Mutations in a nanobody designed against an Acidobacteriota Smr domain-containing protein

Target, an Smr domain-containing protein from an Acidobacteriota bacterium (possibly a single domain): MKRDPGTTVKACIVCGNDIEDTEWQCPFCKSPQPSQATKGSFASPRKEQIRTVNLKEGLPVVEDALSSMRREISDARACRVKVLKLVHGYGSTGTGGKIKQAVQVELASMHLQGQIRMYVVGDDYAVSVAGQELRARYPELLRSRRQDFENRGITFVEL

Starting binder, a 126-residue nanobody (VHH): QVQLQESGGGLVQAGGSLTLSCAVSGLTVIILTMGWFRQAPGKEREFVAAIRTIEGRTYYTDSVKGRFTISRDNAKNTVFLQMNSLKPEDTAVYYCAASKDLSLRSAEREDFYNYWGQGTQVTVSS

Co-folded model of the target and the binder:
Amino acid sequence: MKRDPGTTVKACIVCGNDIEDTEWQCPFCKSPQPSQATKGSFASPRKEQIRTVNLKEGLPVVEDALSSMRREISDARACRVKVLKLVHGYGSTGTGGKIKQAVQVELASMHLQGQIRMYVVGDDYAVSVAGQELRARYPELLRSRRQDFENRGITFVEL
Amino acid sequence: QVQLQESGGGLVQAGGSLTLSCAVSGLTVIILTMGWFRQAPGKEREFVAAIRTIEGRTYYTDSVKGRFTISRDNAKNTVFLQMNSLKPEDTAVYYCAASKDLSLRSAEREDFYNYWGQGTQVTVSS
């Protein structure tokens, strides 16, 4: 959804939901927000096994978010990244989260076609066998478990 | 508005089979998970089975594994529950439910589902 100029909203750096630009703490996931504009996508080292991509950066429309996801998957493969953490949000009322649904539809299709090894939605990540096995393969995922566990605004993709 | 209509319930003898159907209409959103729940007299409603509508992956509660099969017909926007080797303890009102979300871990919880049918009675006699 595109905002008018002067609108004071931003995407939470952890869960991706729309929040007021002045919020220092996300009302959805309770995560602290930076007081100065340091974009989360710039914090991810390019050659790590694990990369975070915020698909809500700049509050894109759904098709632009999907295009960004496809580019990031392609780049991650070229850089031999093993796991992508996609930040997409989920909406506060259950009727939002169009980016979340579109991302999940495309990931399900990619998985069925063998284009990704697996994906784990954030709702499943902490307690599912798939989430536990992913963390066993990549122990560095535990560094962010406080932000990741029960975070409905993210999805992990193993390439 | 999304509406769910169950059918196929009825009276059946123990050891028999029955197929429930859930027709989905009014699709204004994409439905990614369909589930079946049941509520026996005097009991809490409990999860039975779920299916991811795109991948077709299925998930079952332990008491029905090997006896019940959830499936879908995307052309008809219909989900089925094939119930074989029925037992008297399977007697319940069966509810179809639909969600916009993919989590099968959450598919056991009622609050995961956005839409519910009215239910259909299944009675298994001794």
């Amino acid at each position: 959804m595109k905002r008018d100029p002067g609108t004071t909203v931003k995407a939470c750096i952890v869960c991706g939901n729309d929040i007021e630009d002045t919020e220092w703490q996300c009302p959805f996931c309770k995560s602290p927000q930076p007081s100065q504009a340091t974009k989360g996508s710039f914090a991810s080292p390019r050659k790590e096994q694990i990369r975070t991509v915020n698909l809500k950066e700049g509050l894109p429309v759904v098709e632009d978010a999907l295009s960004s996801m496809r580019r990031e998957i392609s780049d991650a493969r070229a850089c031999r990244v093993k796991v992508l953490k996609l930040v997409h949000g989920y909406g506060s009322t259950g009727t939002g989260g169009k980016i979340k649904q579109a991302v999940q539809v495309e990931l399900a299709s990619m998985h069925l076609q063998g284009q990704i090894r697996m994906y784990v939605v954030g709702d499943d990540y902490a307690v599912s066998v798939a989430g536990q096995e992913l963390r066993a393969r990549y122990p560095e995922l535990l560094r962010s478990r406080r932000q990741d566990f029960e975070n409905r605004g993210i999805t992990f993709v193993e390439l | 508005q999304v509406q769910l209509q169950e059918s196929g319930g009825g009276l059946v003898q123990a050891g028999g089979s029955l197929t429930l159907s859930c027709a989905v209409s009014g699709l204004t959103v994409i439905i990614l998970t369909m589930g079946w729940f049941r509520q026996a007299p005097g009991k809490e409603r409990e999860f039975v089975a779920a299916i991811r509508t795109i991948e077709g992956r299925t998930y079952y509660t332990d008491s029905v594994k090997g006896r019940f099969t959830i499936s879908r017909d995307n052309a008809k926007n219909t989900v089925f529950l094939q119930m074989n080797s029925l037992k008297p303890e399977d007697t319940a009102v069966y509810y179809c439910a639909a969600s916009k979300d993919l989590s099968l871990r959450s598919a056991e919880r009622e609050d995961f589902y956005n839409y519910w049918g009215q239910g259909t009675q299944v009675t298994v006699s001794s």

The target site comprises Lys100, Gln101, Gln104, Val105, Ala108, Ser109, His111, Leu112, Asp123, Asp124 and Val127 in helices, Tyr119 and Val121 in strands, and Ser128 and Arg152 in loops. Numbering is sequential along each chain and follows no antibody scheme.

All structures and outcomes are computed predictions, with nothing measured in the laboratory. Each step mutates the running best binder, initially the starting design, and is compared with it.

Step 1. Ser103His, in CDR3, scores below the starting design and is dropped. Neither version is placed reliably on the target, so contacts cannot explain the difference.

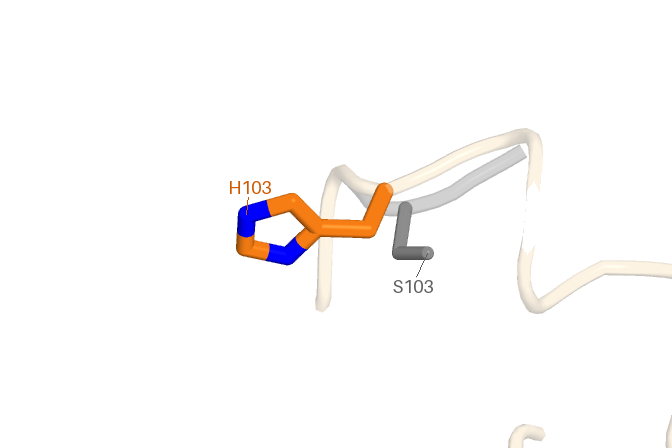
Ser103His, with the old binder laid onto the new pose and no target residue near enough to draw; close-ups show old side chains in gray, new ones in orange and target residues in blue. In every panel, a dashed line is a polar contact in that particular model; the text goes by what most predictions agree on, which may be fewer bonds.

Step 2. Ile30Val, in CDR1, scores about level with the starting design and is not kept. Val30 forms a backbone hydrogen bond with target Gln101 and rests against target Val105, but the uncertain starting pose allows no comparison of contacts.

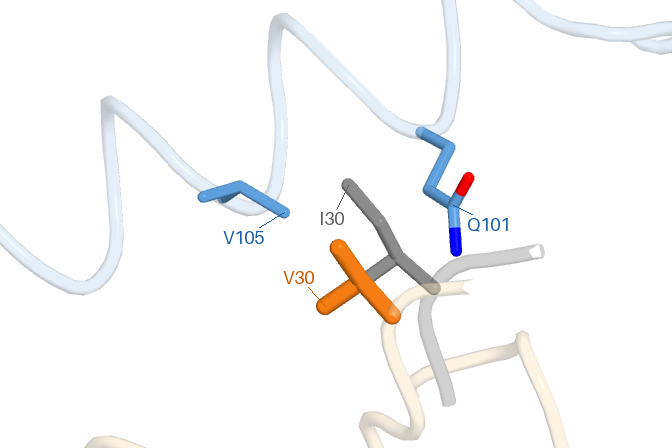
Ile30Val with target Gln101 and Val105.

Step 3. Ile54Val, in CDR2, is predicted to impair binding and is discarded. The side chain loses one carbon, but without a dependable pose for either version, the cause remains open.

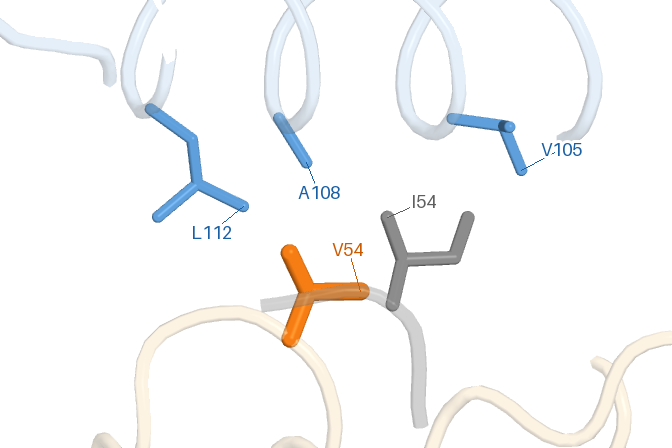
Ile54Val with target Val105, Ala108 and Leu112.

Step 4. Leu32Ala, in CDR1, scores below the starting design, which remains the running best. Most of a hydrophobic side chain is removed, though neither complex is certain enough to identify a lost contact.

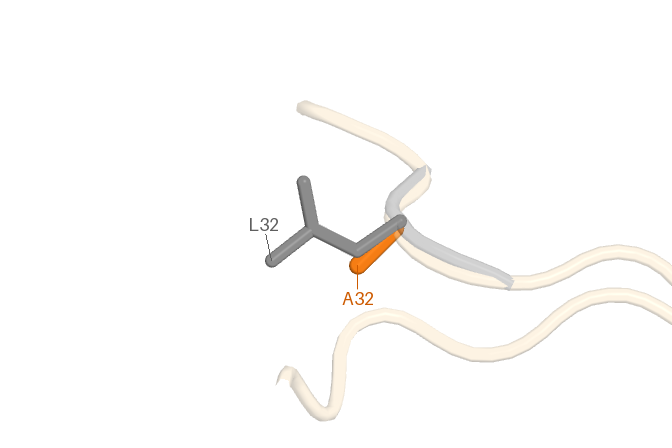
Leu32Ala, with the old binder laid onto the new pose and no target residue within drawing range.

Step 5. With Asp101Glu, in CDR3, the modelled interface improves, and the mutation is carried forward. The binder now has a defined pose, in which Glu101 forms a salt bridge with target Arg152 despite lying near the acidic target Asp123. The extra methylene may help the carboxylate reach a basic partner.

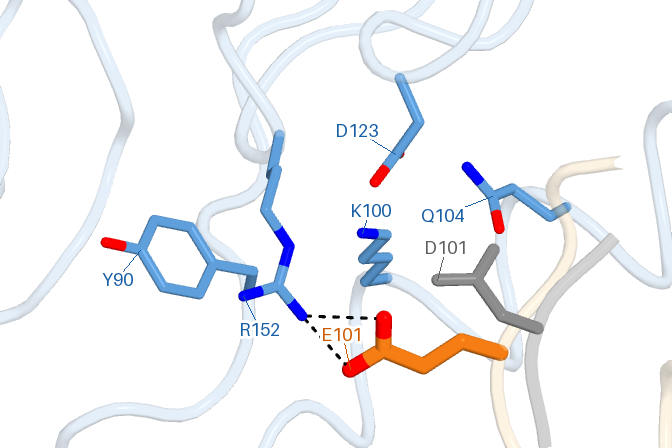
Asp101Glu with target Tyr90, Lys100, Gln104, Asp123 and Arg152.

Step 6. Glu101Asp + Arg105Tyr, both in CDR3, leaves predicted binding about unchanged and is not adopted. Asp101 pairs with target Lys100 instead of Arg152, still near Asp123. Tyr105 gives up arginine's salt bridge to target Glu150, retains the backbone hydrogen bond to Asp124, and extends its packing from Val127 to Asp124 and Ser128. The mutations may be neutral or may offset each other.

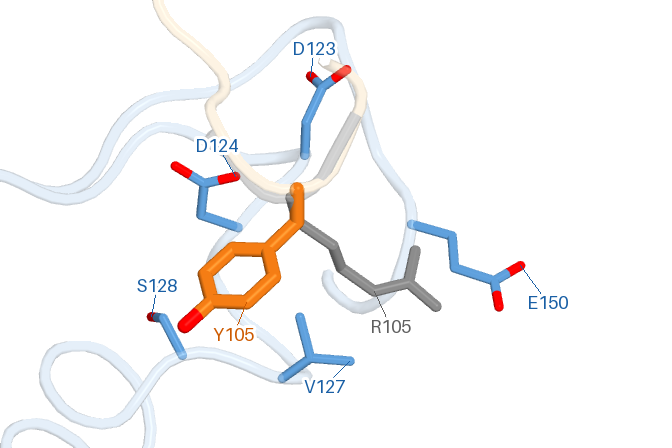
Arg105Tyr with target Asp123, Asp124, Val127, Ser128 and Glu150.

Step 7. Leu32His scores far below the running best and is rejected. Leu32 lies against target Gln101 and Val105, whereas the histidine variant has no reliable placement. A polar ring probably suits this helix surface less well than an aliphatic chain.

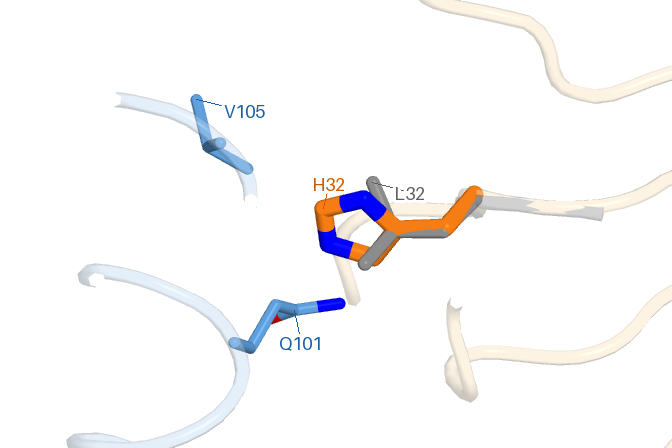
Leu32His laid onto the earlier pose, with target Gln101 and Val105.

Step 8. Arg52Lys + Ser103Arg, in CDR2 and CDR3, is predicted to impair binding severely and is dropped. Beforehand, Arg52 forms a salt bridge with target Asp124, while Ser103 hydrogen-bonds to that residue and touches target Asp123. Afterwards the pose is uncertain. Arginine may be too large for the serine's place, but the two effects cannot be separated.

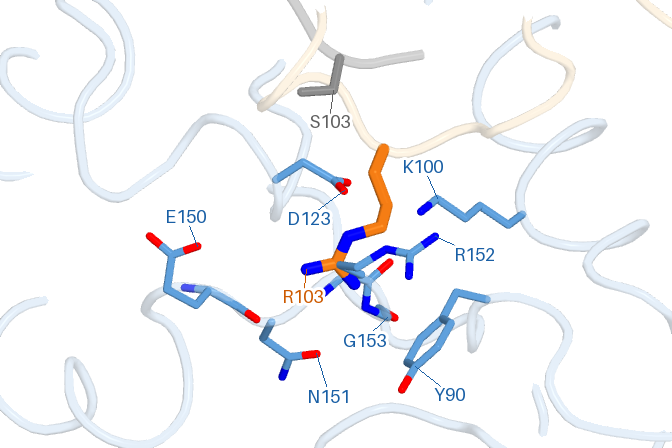
Ser103Arg laid onto the earlier pose, with target residues including Lys100, Asp123, Glu150 and Arg152.

Step 9. With Leu102Ile + Ser106Arg, both in CDR3, the modelled interface improves greatly, giving a new running best. Both old side chains only graze the target. Ile102 packs against target Gln104, Tyr119 and Val121 and makes a backbone hydrogen bond with Gln104. Arg106 forms a salt bridge with target Asp123, although the target's positive Lys100 and Arg152 are close. Elsewhere, binder Glu101 switches from target Arg152 to Lys100, binder Arg52 loses its salt bridge, and binder Leu32 leaves target Gln101. Closer packing and the new charge pair may both contribute, as neither mutation is tested alone.

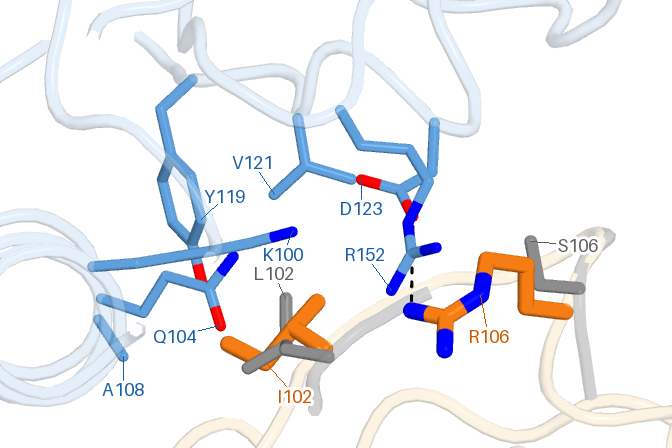
Leu102Ile + Ser106Arg with target residues including Lys100, Gln104, Tyr119, Val121 and Asp123.

Step 10. Ile54Leu scores far below the running best and is not retained. Ile54 contacts target Val105 and Ala108, while leucine keeps only Ala108. Hydrogen bonds from binder Glu55 to target His111 and from binder Ile102 to target Gln104 disappear, although binder Glu101 regains target Arg152. Isoleucine's particular shape seems to matter, since valine also scores lower in step 3.

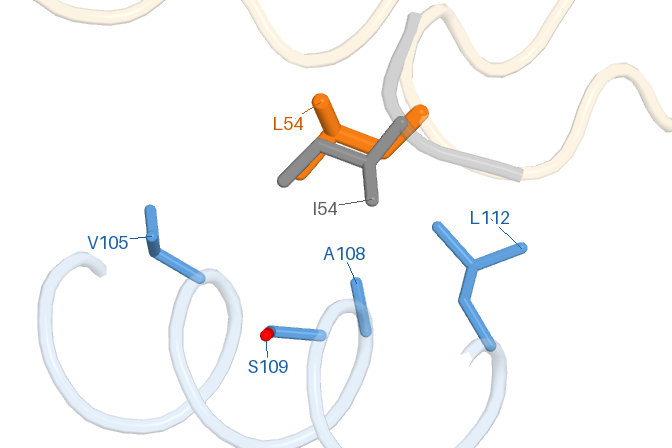
Ile54Leu with target Val105, Ala108, Ser109 and Leu112.

Step 11. Under Ile30Ser + Ser103Lys, the modelled interface deteriorates sharply, and both are discarded. Ile30 has a backbone hydrogen bond to target Gln101 and packs against target Val105, while Ser103 engages target Asp123 and Asp124. The variant cannot be placed with confidence, perhaps through lost hydrophobic contact, crowding at the aspartates, or both.

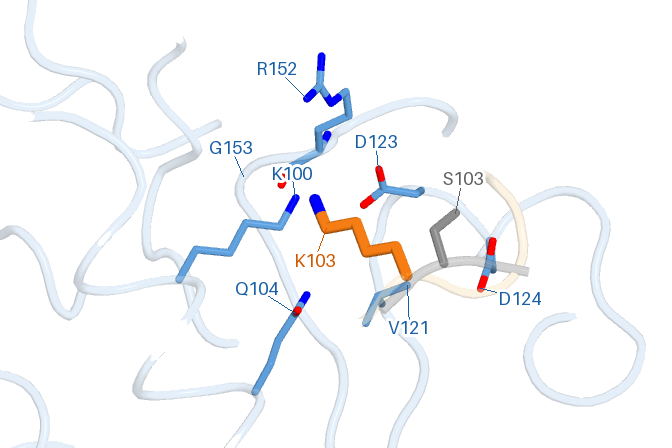
Ser103Lys laid onto the earlier pose, with target residues including Lys100, Asp123, Asp124 and Arg152.

Step 12. Glu101Leu + Arg106Tyr is predicted to impair binding greatly, so the running best stands. The pair removes the charges that bridge to target Lys100 and Asp123, and no dependable pose remains. Either loss could be responsible.

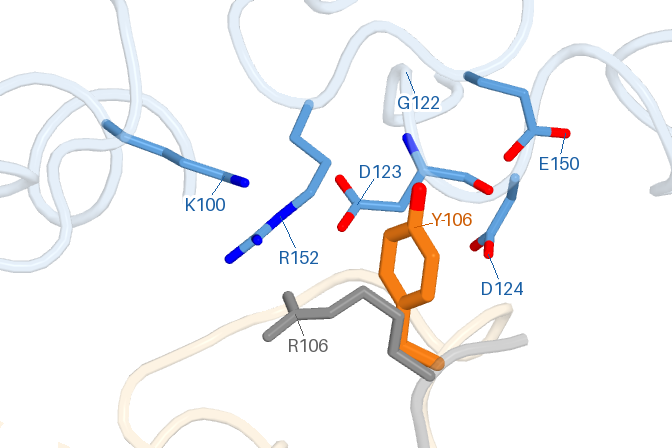
Arg106Tyr laid onto the earlier pose, with target residues including Lys100, Asp123 and Arg152.

Step 13. Glu55Asn + Arg106Gly, in CDR2 and CDR3, scores far below the running best and is set aside. Glu55 hydrogen-bonds to target His111 and Tyr119 and lies against Ala108 and Tyr119. The shorter asparagine may not reach them, and glycine cannot form a salt bridge with target Asp123. The new pose is unresolved, as is each mutation's share.

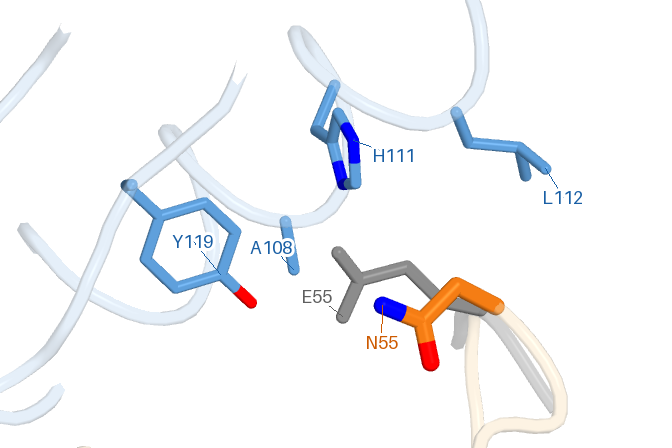
Glu55Asn laid onto the earlier pose, with target Ala108, His111, Leu112 and Tyr119.

Step 14. Glu101Leu is predicted to impair binding strongly and is rejected. Leucine cannot replace the salt bridge to target Lys100, and the pose becomes unreliable even with binder Arg106 intact. This mutation alone could account for step 12, and it suggests that the carboxylate's pairing outweighs repulsion from target Asp123.

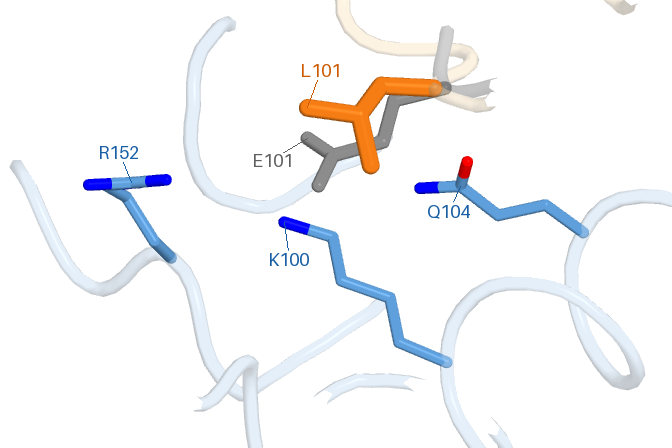
Glu101Leu laid onto the earlier pose, with target Lys100, Gln104 and Arg152.

Step 15. Arg105Val scores above the running best and is carried forward. The valine preserves the backbone hydrogen bond to target Asp124 and adds packing against it, while the salt bridge to target Glu150 is lost. That bridge appears dispensable, and a compact side chain may sit more easily here than a long, flexible one.

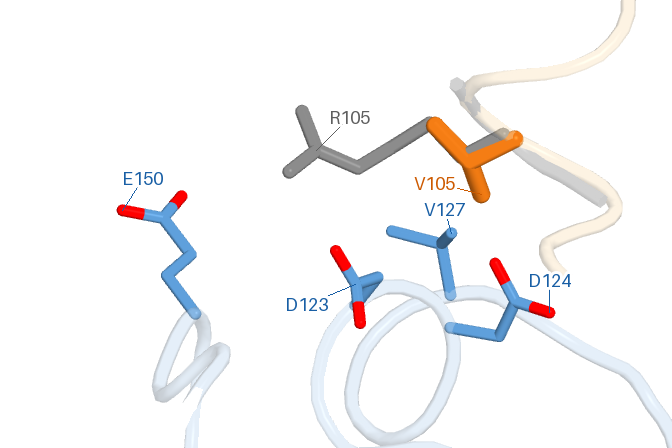
Arg105Val with target Asp123, Asp124, Val127 and Glu150.

Step 16. With Leu32Ala + Ile54Tyr, the modelled interface deteriorates greatly, and neither is kept. Leu32 touches target Gln104 and Val105, whereas alanine makes no consistent contact. Tyr54 retains target Val105 but loses Ala108. Binder Glu55 also stops packing against target His111, and binder Ile102 loses its hydrogen bond to target Gln104 and its packing against Tyr119. Either mutation might unseat these neighbours.

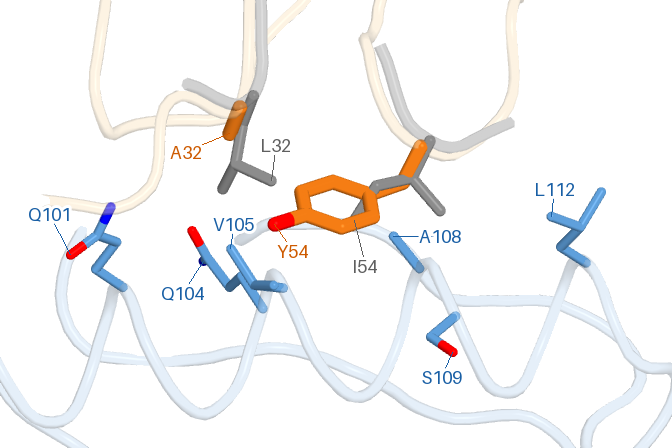
Leu32Ala + Ile54Tyr with target residues including Gln104, Val105 and Ala108.

Step 17. Arg106His is predicted to impair binding and is dropped. Histidine still touches target Asp123 but forms no salt bridge, probably because it is largely uncharged. Binder Val105 gains contact with target Val127, while binder Leu32 loses target Gln104. The result suggests that arginine's charge contributes beyond its packing.

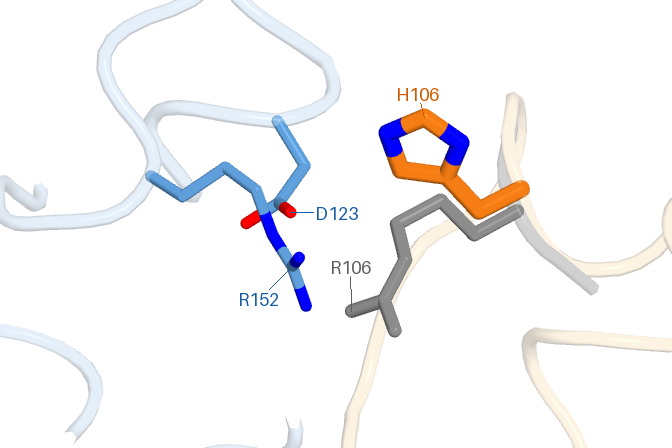
Arg106His with target Asp123 and Arg152.

Step 18. Ser103Lys scores far below the running best and is discarded. Serine sits against target Asp123 and hydrogen-bonds to Asp124, whereas the lysine variant has no settled pose. Size probably outweighs charge complementarity here, consistent with the histidine and arginine variants. This mutation alone could explain step 11.

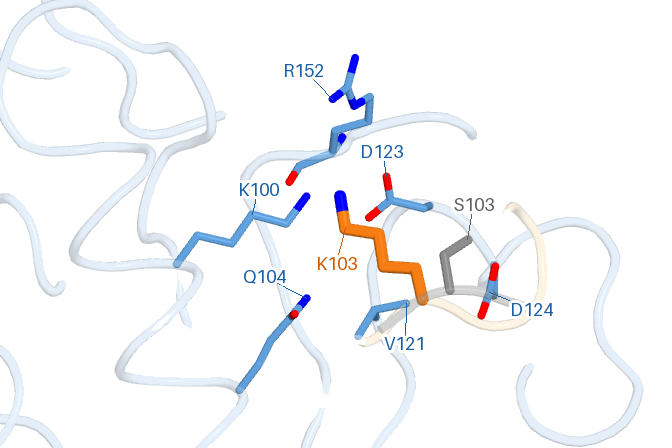
Ser103Lys laid onto the earlier pose, with target residues including Val121, Asp123 and Asp124.

The best design overall comes from step 15 and carries Asp101Glu + Leu102Ile + Arg105Val + Ser106Arg. It scores far above the starting design, and its interface is predicted with confidence.

Final sequence: QVQLQESGGGLVQAGGSLTLSCAVSGLTVIILTMGWFRQAPGKEREFVAAIRTIEGRTYYTDSVKGRFTISRDNAKNTVFLQMNSLKPEDTAVYYCAASKEISLVRAEREDFYNYWGQGTQVTVSS

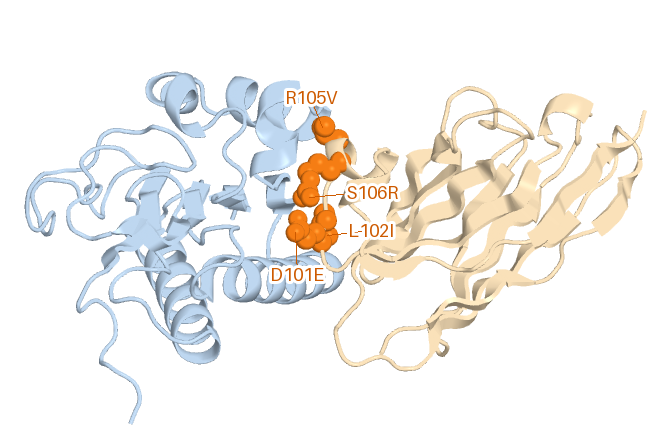
The final complex, with the target pale blue, the binder pale orange and side chains that differ from the start as orange spheres.

Against this target, the predictions favor a CDR3 that matches the site's mixed charges, with an acidic residue at binder position 101 for target Lys100 and arginine at 106 for target Asp123. Between them, Ile102 covers target Gln104, Tyr119 and Val121, a small Ser103 hydrogen-bonds to target Asp124, and valine is preferred to arginine at 105. Backbone hydrogen bonds also tie binder Lys100 to target Gln101, and binder Leu104 and Val105 to target Asp124.

Outside CDR3, the predictions favor aliphatic side chains around target Val105, namely leucine at binder position 32, isoleucine at 54, and isoleucine or possibly valine at 30. Binder Glu55 supplies hydrogen bonds to target His111 and Tyr119, though its contribution is not isolated. The binder changes they disfavor are bulky residues at 103, even positive ones, loss of charge at 101 or 106, a small or polar residue at 32, and even conservative replacements at 54.